# Shaping a helical minibinder against archaeal SRP19

The target was the archaeal signal recognition particle 19 kDa protein (SRP19): MRDKWVLWPIYFDIDASKKEGRKVGKELAVKNPTADEIFRAAKKLGLNPVKEEKAYPKRWWRKEGRVLVEKKGRKTDIIKRIAEIIKQNRGNI

The starting design was a minibinder of 64 residues: MTNKEIVLDLIDLVDEIMDDVQELIMELREKGKGSEKIKKLYEIYDALQEIELKLWDIYDEIDD

Predicted complex (target, then binder):
């Protein structure tokens, strides 16, 4: 069907429950994650990301976008690695 | 392949189905049609998400 993984900002959102769509523990989540942050992290990982102006269906009003990345491994592993980079980039080195 | 790795592969498959369901919802919404179908697709999405959460529970409990 599709040759890329879809990554939504809600996956990394500390203010979202897992039922709402968060896919990392709160220790790896951040406040107000953005598609730009996902894009930059995915680019650092060599995943050839593409940003799209799509709205997450359950919170379409946020107009947050999404990122498509190459399937270079398990989606669960890629999500964790992206979360780590975003959290590091937020200046908590 | 370990049992935990098998569970992770199952989680990825469920998530890929969920992504496709979301894509269909977005397509129907863009065309302004199928509001009853959209409600059913949200129900299907929610059911898939419950399955994914249960797979995470198994992941935590299963031994390699």
């Amino acid at each position: 069907m599709r040759d890329k993984w879809v990554l939504w900002p809600i996956y990394f959102d500390i203010d979202a429950s897992k039922k709402e769509g968060r896919k990392v523990g709160k220790e790896l989540a951040v406040k107000n994650p953005t598609a730009d942050e996902i894009f930059r992290a995915a680019k650092k990982l060599g995943l050839n990301p593409v940003k799209e102006e799509k709205a997450y269906p359950k919170r379409w009003w946020r107009k947050e976008g999404r990122v498509l990345v190459e399937k270079k491994g398990r989606k669960t592993d890629i999500i964790k690695r992206i979360a780590e980079i975003i959290k590091q980039n937020r200046g908590n080195i | 392949m370990t049992n935990k790795e098998i569970v992770l592969d199952l989680i990825d498959l469920v998530d890929e189905i969920m992504d496709d369901v979301q894509e269909l919802i977005m397509e129907l919404r863009e065309k302004g049609k199928g509001s009853e179908k959209i409600k059913k697709l949200y129900e299907i999405y929610d059911a898939l998400q419950e399955i994914e959460l249960k797979l995470w529970d198994i992941y935590d409990e299963i031994d390699d």

The site on the target was rich in lysine and arginine. At one end, target W5, R74, K75 and T76 met the early turns of the binder's acidic helix 1. At the other, target W8 and a loop bearing Y56, P57 and K58 met the later turns of helix 1 and part of helix 2, which also reached target K19 and K23.

All structures and binding effects described here were computed, not measured. Each variant was made from the running best, initially the starting design, and compared with it. Mutations always refer to the binder.

## The salt bridges and the surroundings of target R74

Variant 1 carried E52D, which shortened a glutamate that formed a salt bridge with target K23. Here the mutation lowered predicted binding. The aspartate kept the bridge, and binder Q49 gained a hydrogen bond to the backbone of target K18, so the contacts did not explain the loss.

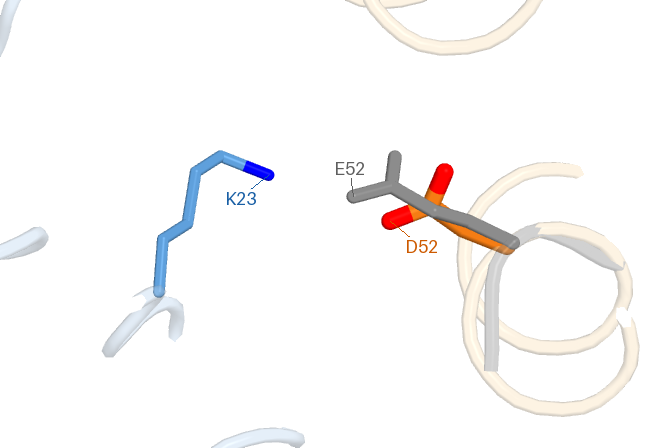
Binder E52D is shown beside target K23, with the old side chain gray, the new one orange and the target blue. Only one of the repeated predictions is pictured each time, with dashes for its possible hydrogen bonds; the text counts only contacts that most of the models share.

In variant 2, E16V replaced a glutamate that lay against target W5 and paired with target K71. The modelled grip on the target loosened. Valine kept the W5 contact without the salt bridge. The lost charge may have mattered, but so may valine's branched shape, which suits helices poorly.

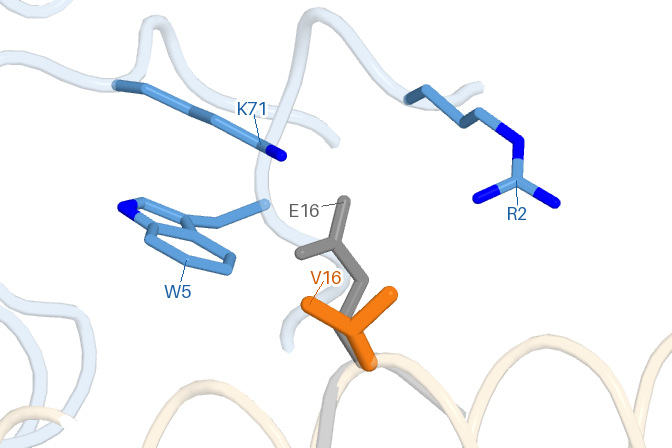
E16V is shown with target R2, W5 and K71.

Variant 3 combined L8G and D12I. Binder L8 had rested on target R74, while D12 had touched target W5, R74 and K75 and hydrogen-bonded to the backbone of K75 and T76. With both in place, the binder was predicted to bind far worse. It could not be placed reliably on the target. Isoleucine cannot make the aspartate's hydrogen bonds, and glycine removes packing and destabilizes helices, so either could have been responsible.

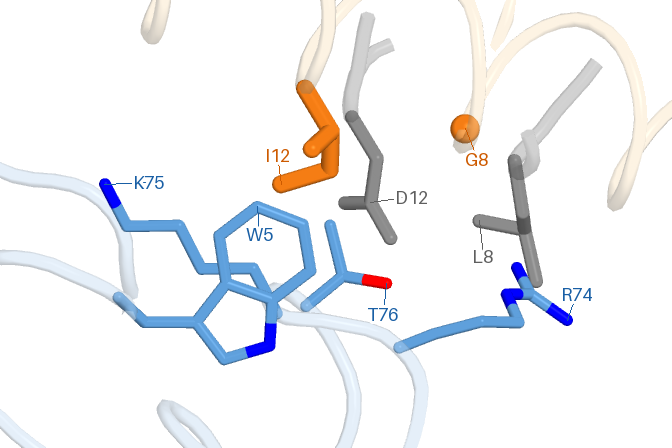
D12I and L8G are shown with target W5, R74, K75 and T76.

Variant 4 introduced L8E, E23F and R29L. Binder L8 had contacted target R74, E23 had bridged to target R2 and R66, and R29 had grazed target P57 and W60. Computed affinity fell steeply. No dependable bound arrangement emerged. Lost nonpolar packing and lost salt bridges were both plausible causes, but could not be separated.

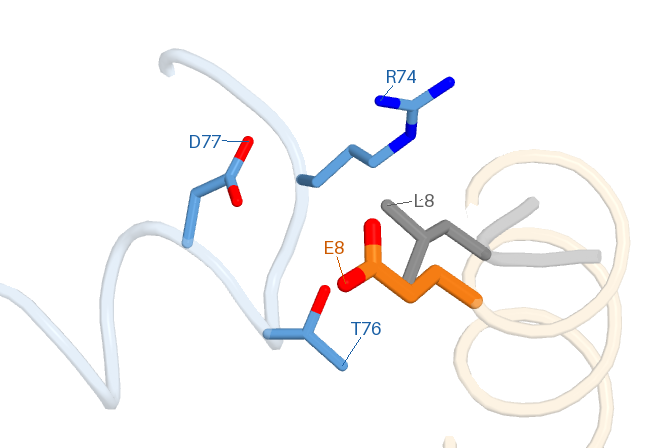
L8E is shown with target R74, T76 and D77.

## From the target's P57 loop to K75 and T76

In variant 5, Q22M replaced a glutamine that hydrogen-bonded to target W8 and touched target P57. The prediction suggested no real difference in affinity. Methionine lay against target Y56 and P57, and binder Q49 lost its hydrogen bond to the backbone of target K19. Added nonpolar contact may have offset the lost polar bonds.

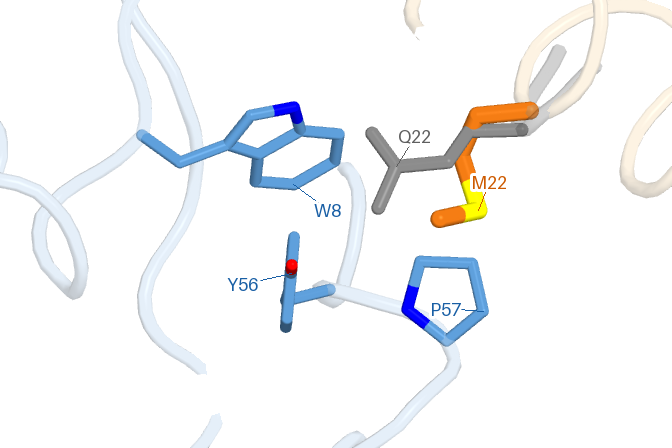
Q22M is shown with target W8, Y56 and P57.

Variant 6 paired Y42R with Y45F. Both tyrosines had leaned on target K58. Binder Y42 had also touched target P57 and bonded to its backbone, while Y45 had hydrogen-bonded to target Y56. Here the mutations kept predicted binding about steady. Arginine found no lasting partner, phenylalanine stayed against K58, and binder Q49 gained a hydrogen bond to that lysine. The tyrosine hydrogen bonds therefore seemed replaceable.

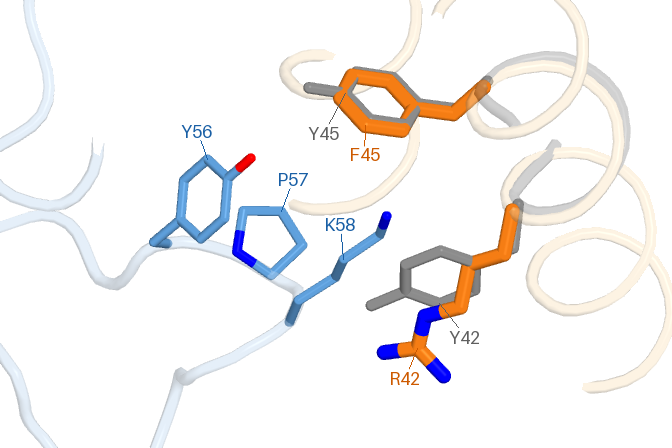
Y45F and Y42R are shown with target Y56, P57 and K58.

Variant 7 carried D12Q and D20M. Binder D12 had nestled among target W5, R74 and K75, bonding to the backbone of K75 and T76, and D20 had paired with target R2. The predicted grip weakened. Glutamine retained the W5 contact and the K75 bond but lost R74 and T76, while methionine made no stable contact. A short carboxylate probably suited the exposed backbone at the start of this target helix better, although D20M could have contributed.

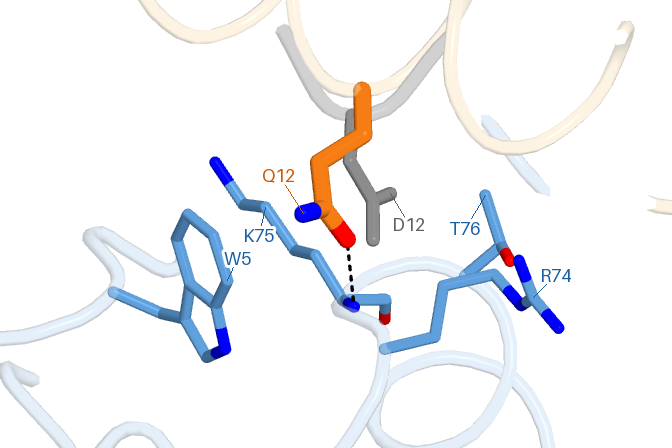
D12Q is shown with target W5, R74, K75 and T76.

Variant 8 combined E16W and D19P. Binder E16 had engaged target W5 and K71, while D19 had touched target V6 and bridged to K75. With these mutations, the binder was expected to bind far worse. Its position on the target was too uncertain to assign contacts. Proline in the middle of helix 1 was a likely cause, since it interrupts helical hydrogen bonding, but the bulky tryptophan was not tested alone.

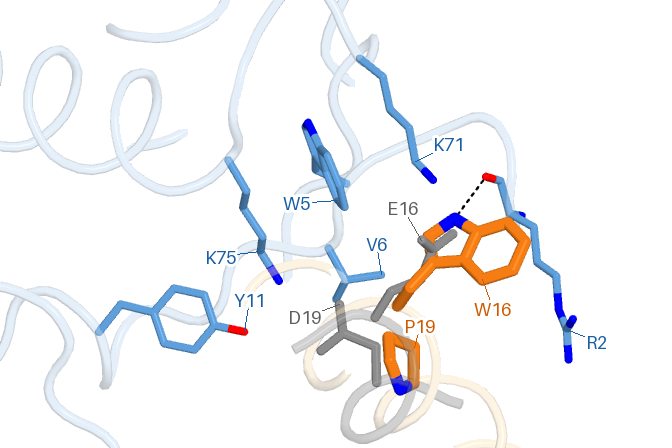
E16W and D19P are shown with target R2, W5, V6, Y11, K71 and K75.

In variant 9, I11Y enlarged a side chain that sat against target T76. With the tyrosine introduced, predicted affinity fell. It still touched T76 and added a hydrogen bond to target K23, but binder D12 lost its packing against target R74, as did binder W56 against T76. The ring may have crowded its neighbors.

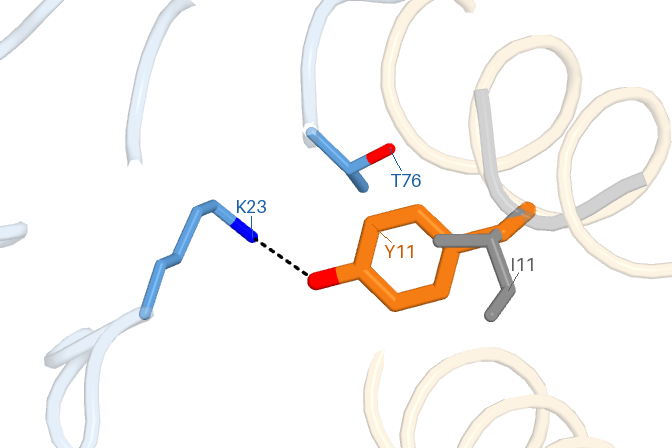
I11Y is shown with target K23 and T76.

## The middle of helix 1 and binder position 42

Variant 10 joined D20M to Q22D. Binder D20 had bridged to target R2, and Q22 had contacted target W8 and P57. Affinity was predicted to be much the same. Methionine only brushed R2, aspartate kept just P57, and binder M26 gained contact with target K54. The tolerance of D20M here pointed toward D12Q as the costlier mutation in variant 7.

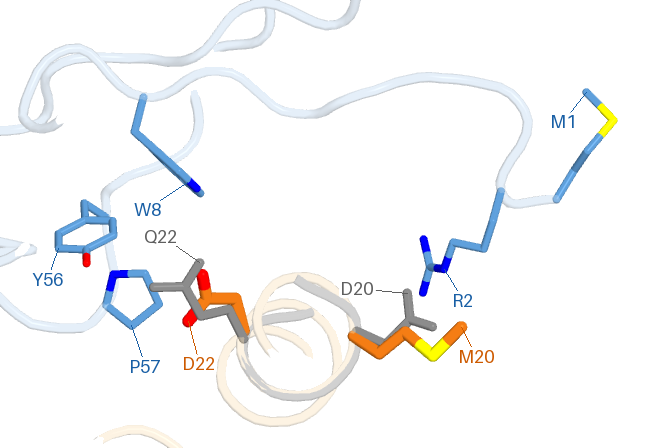
Q22D and D20M are shown with target M1, R2, W8, Y56 and P57.

Variant 11 carried I11L and Y42K. Binder I11 had rested on target T76, and Y42 on target P57 and K58. Here the pair sharply lowered computed binding. Neither new side chain held a steady contact. Because variant 6 had tolerated losing the position 42 contacts, the cause may have been I11L, or the weakening of both ends of the interface at once.

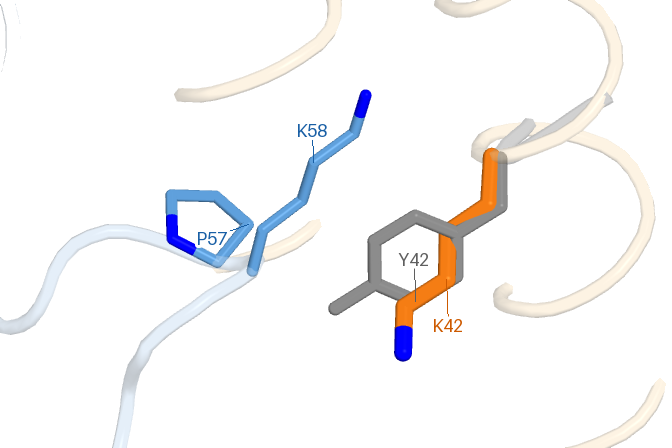
Y42K is shown with target P57 and K58.

In variant 12, D9N and E16A removed the acids that paired with target R74 and K71, respectively. The modelled grip neither tightened nor loosened appreciably. Asparagine hydrogen-bonded to R74, and alanine scarcely reached target W5. The K71 salt bridge thus appeared dispensable, suggesting that valine itself had been the problem in variant 2.

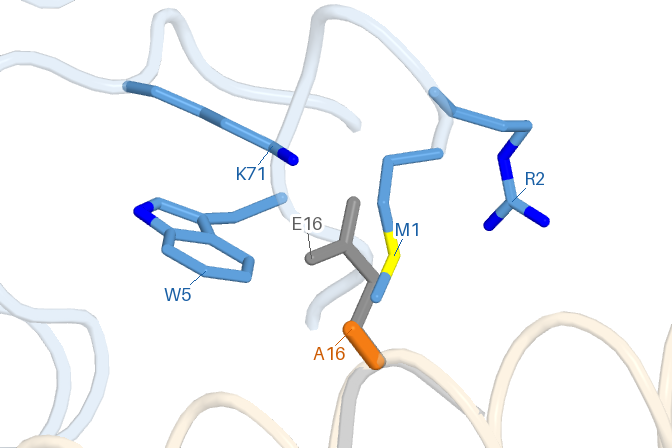
E16A is shown with target M1, R2, W5 and K71.

Variant 13 combined Q22E and Y42M. Both original residues had touched target P57, with Q22 hydrogen-bonded to target W8 and Y42 to the P57 backbone. With the pair in place, the binder was predicted to bind better, and this variant became the running best. Glutamate kept the W8 bond and also pressed against that residue, while methionine lay along target P57 and K58. Binder M26 and Y45 added packing against target K54 and Y56, respectively. Closer packing and extra negative charge near a basic surface may both have helped, but neither mutation was isolated.

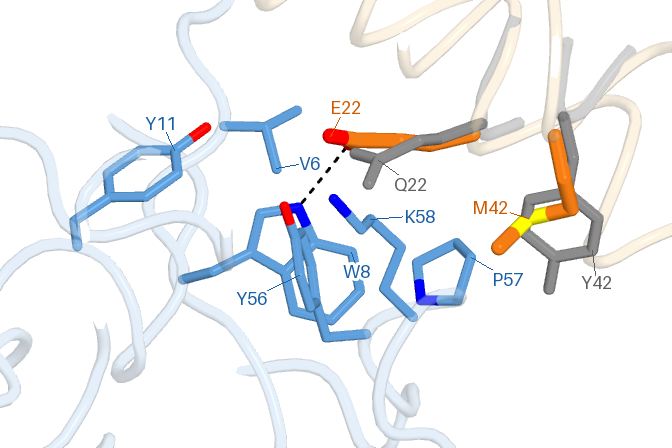
Q22E and Y42M are shown with target V6, W8, Y11, Y56, P57 and K58.

## The target strand at W5 and V6

Variant 14 added E5W, D19Q and M42Q to the new running best. Binder E5 had contacted target R74, D19 had touched target R2 and V6 and bridged to K75, and M42 had covered target P57 and K58. Computed affinity fell, and the mutations were dropped. Tryptophan kept only a backbone hydrogen bond to R74, and binder Q42 traded packing for a bond to the P57 backbone. Binder Q19 hydrogen-bonded to target K75 and the backbone of K4 and V6. With contacts both gained and lost, this variant alone could not identify the cause.

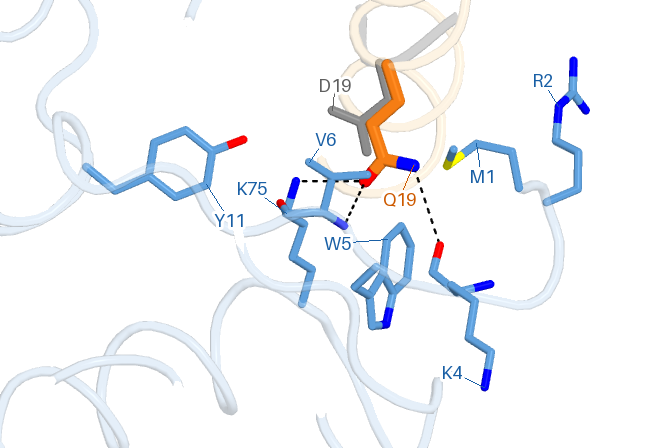
D19Q is shown with target M1, R2, K4, W5, V6, Y11 and K75.

Variant 15 carried D19Q alone, replacing the same aspartate beside target R2, V6 and K75. The prediction was a large gain in affinity, making this the running best. Glutamine again bonded to K75 and the backbone of target K4 and V6, and it lay against W5 and V6. Its longer reach and its amide, which both donates and accepts hydrogen bonds, probably suited the strand edge well enough to outweigh lost salt bridges, including that between binder E23 and target R2. By comparison, E5W, M42Q or both had masked this benefit in variant 14.

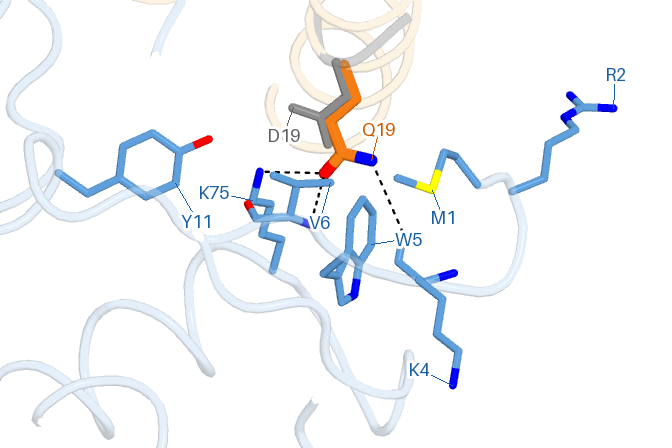
The single mutation D19Q is shown with target M1, R2, K4, W5, V6, Y11 and K75.

## Target W8 and the lysines facing helix 2

Variant 16 introduced D15G, M26I and Q49I. In the running best, binder D15 had bridged to target K23 and K75, M26 had touched target W8 and K54, and Q49 had hydrogen-bonded to target K58. Here the mutations raised predicted binding, and all were carried forward. Glycine made no persistent contact, but binder I26 settled against target W8 and P57, and I49 against target K19 and K58. Nonpolar packing may have outweighed the lost bridges, although the individual contributions remained unknown.

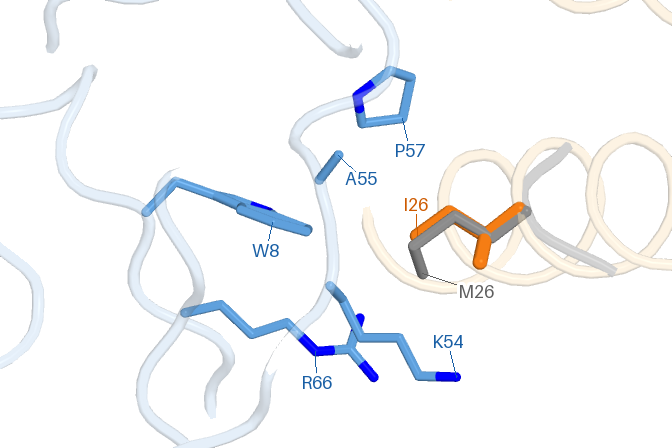
M26I is shown with target W8, K54, A55, P57 and R66.

Variant 17 paired I26T with E52I. Binder I26 had rested on target W8 and P57, and E52 had bridged to target K23. The predicted grip loosened. Threonine merely skimmed target K54 and A55, and the new isoleucine found no stable partner. Either the lost packing or the lost charge pair could have accounted for the decline.

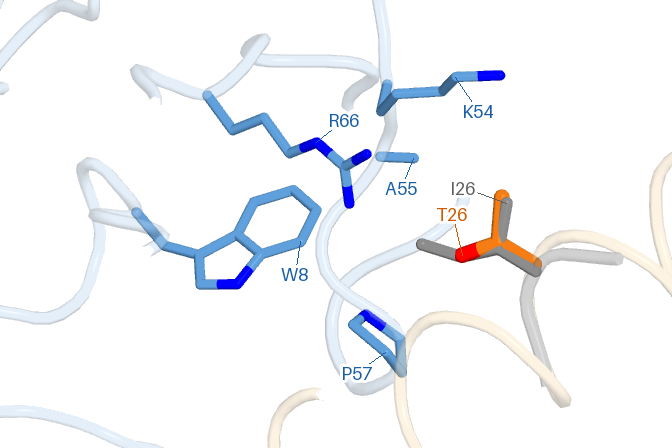
I26T is shown with target W8, K54, A55, P57 and R66.

## The interface as a whole

The best design overall was variant 16, which carried D15G, D19Q, Q22E, M26I, Y42M and Q49I. Its interface was modelled with confidence, and it was predicted to bind far better than the starting design.

Its sequence was: MTNKEIVLDLIDLVGEIMQDVEELIIELREKGKGSEKIKKLMEIYDALIEIELKLWDIYDEIDD

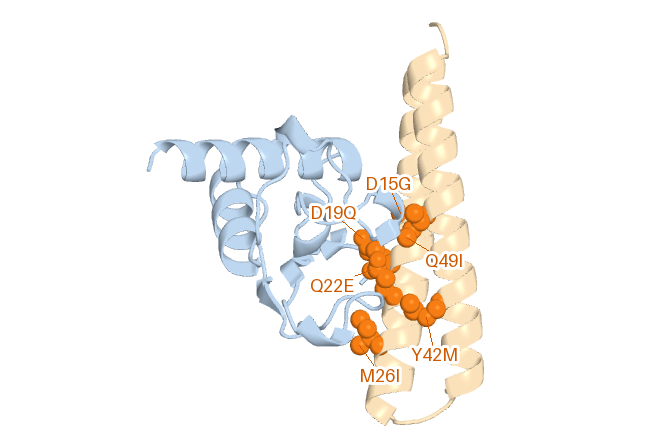
The final complex is shown with the target pale blue, the binder pale orange and the side chains that differ from the start as orange spheres.

The predictions favored a binder that hydrogen-bonded to the target's backbone. The clearest case was glutamine at binder position 19, facing target K4 and V6, and aspartate at 12, beside target K75, appeared to be another anchor. Around these, they favored nonpolar side chains of moderate size: isoleucine at 11 against target T76 and, on evidence from combined mutations, leucine at 8, isoleucine at 26 and 49, and methionine at 42. Glutamate suited position 22, beside target W8, and position 52, opposite target K23, whereas the salt bridges from binder positions 9, 15, 16 and 20 seemed negotiable.

The predictions argued against tyrosine at binder position 11, valine at 16 and aspartate at 52. Less directly, they discouraged proline within helix 1, leucine at 11, threonine at 26 and replacement of L8 or D12. Even on this basic surface, they favored a close fit to the target's backbone and nonpolar patches over keeping every negative charge.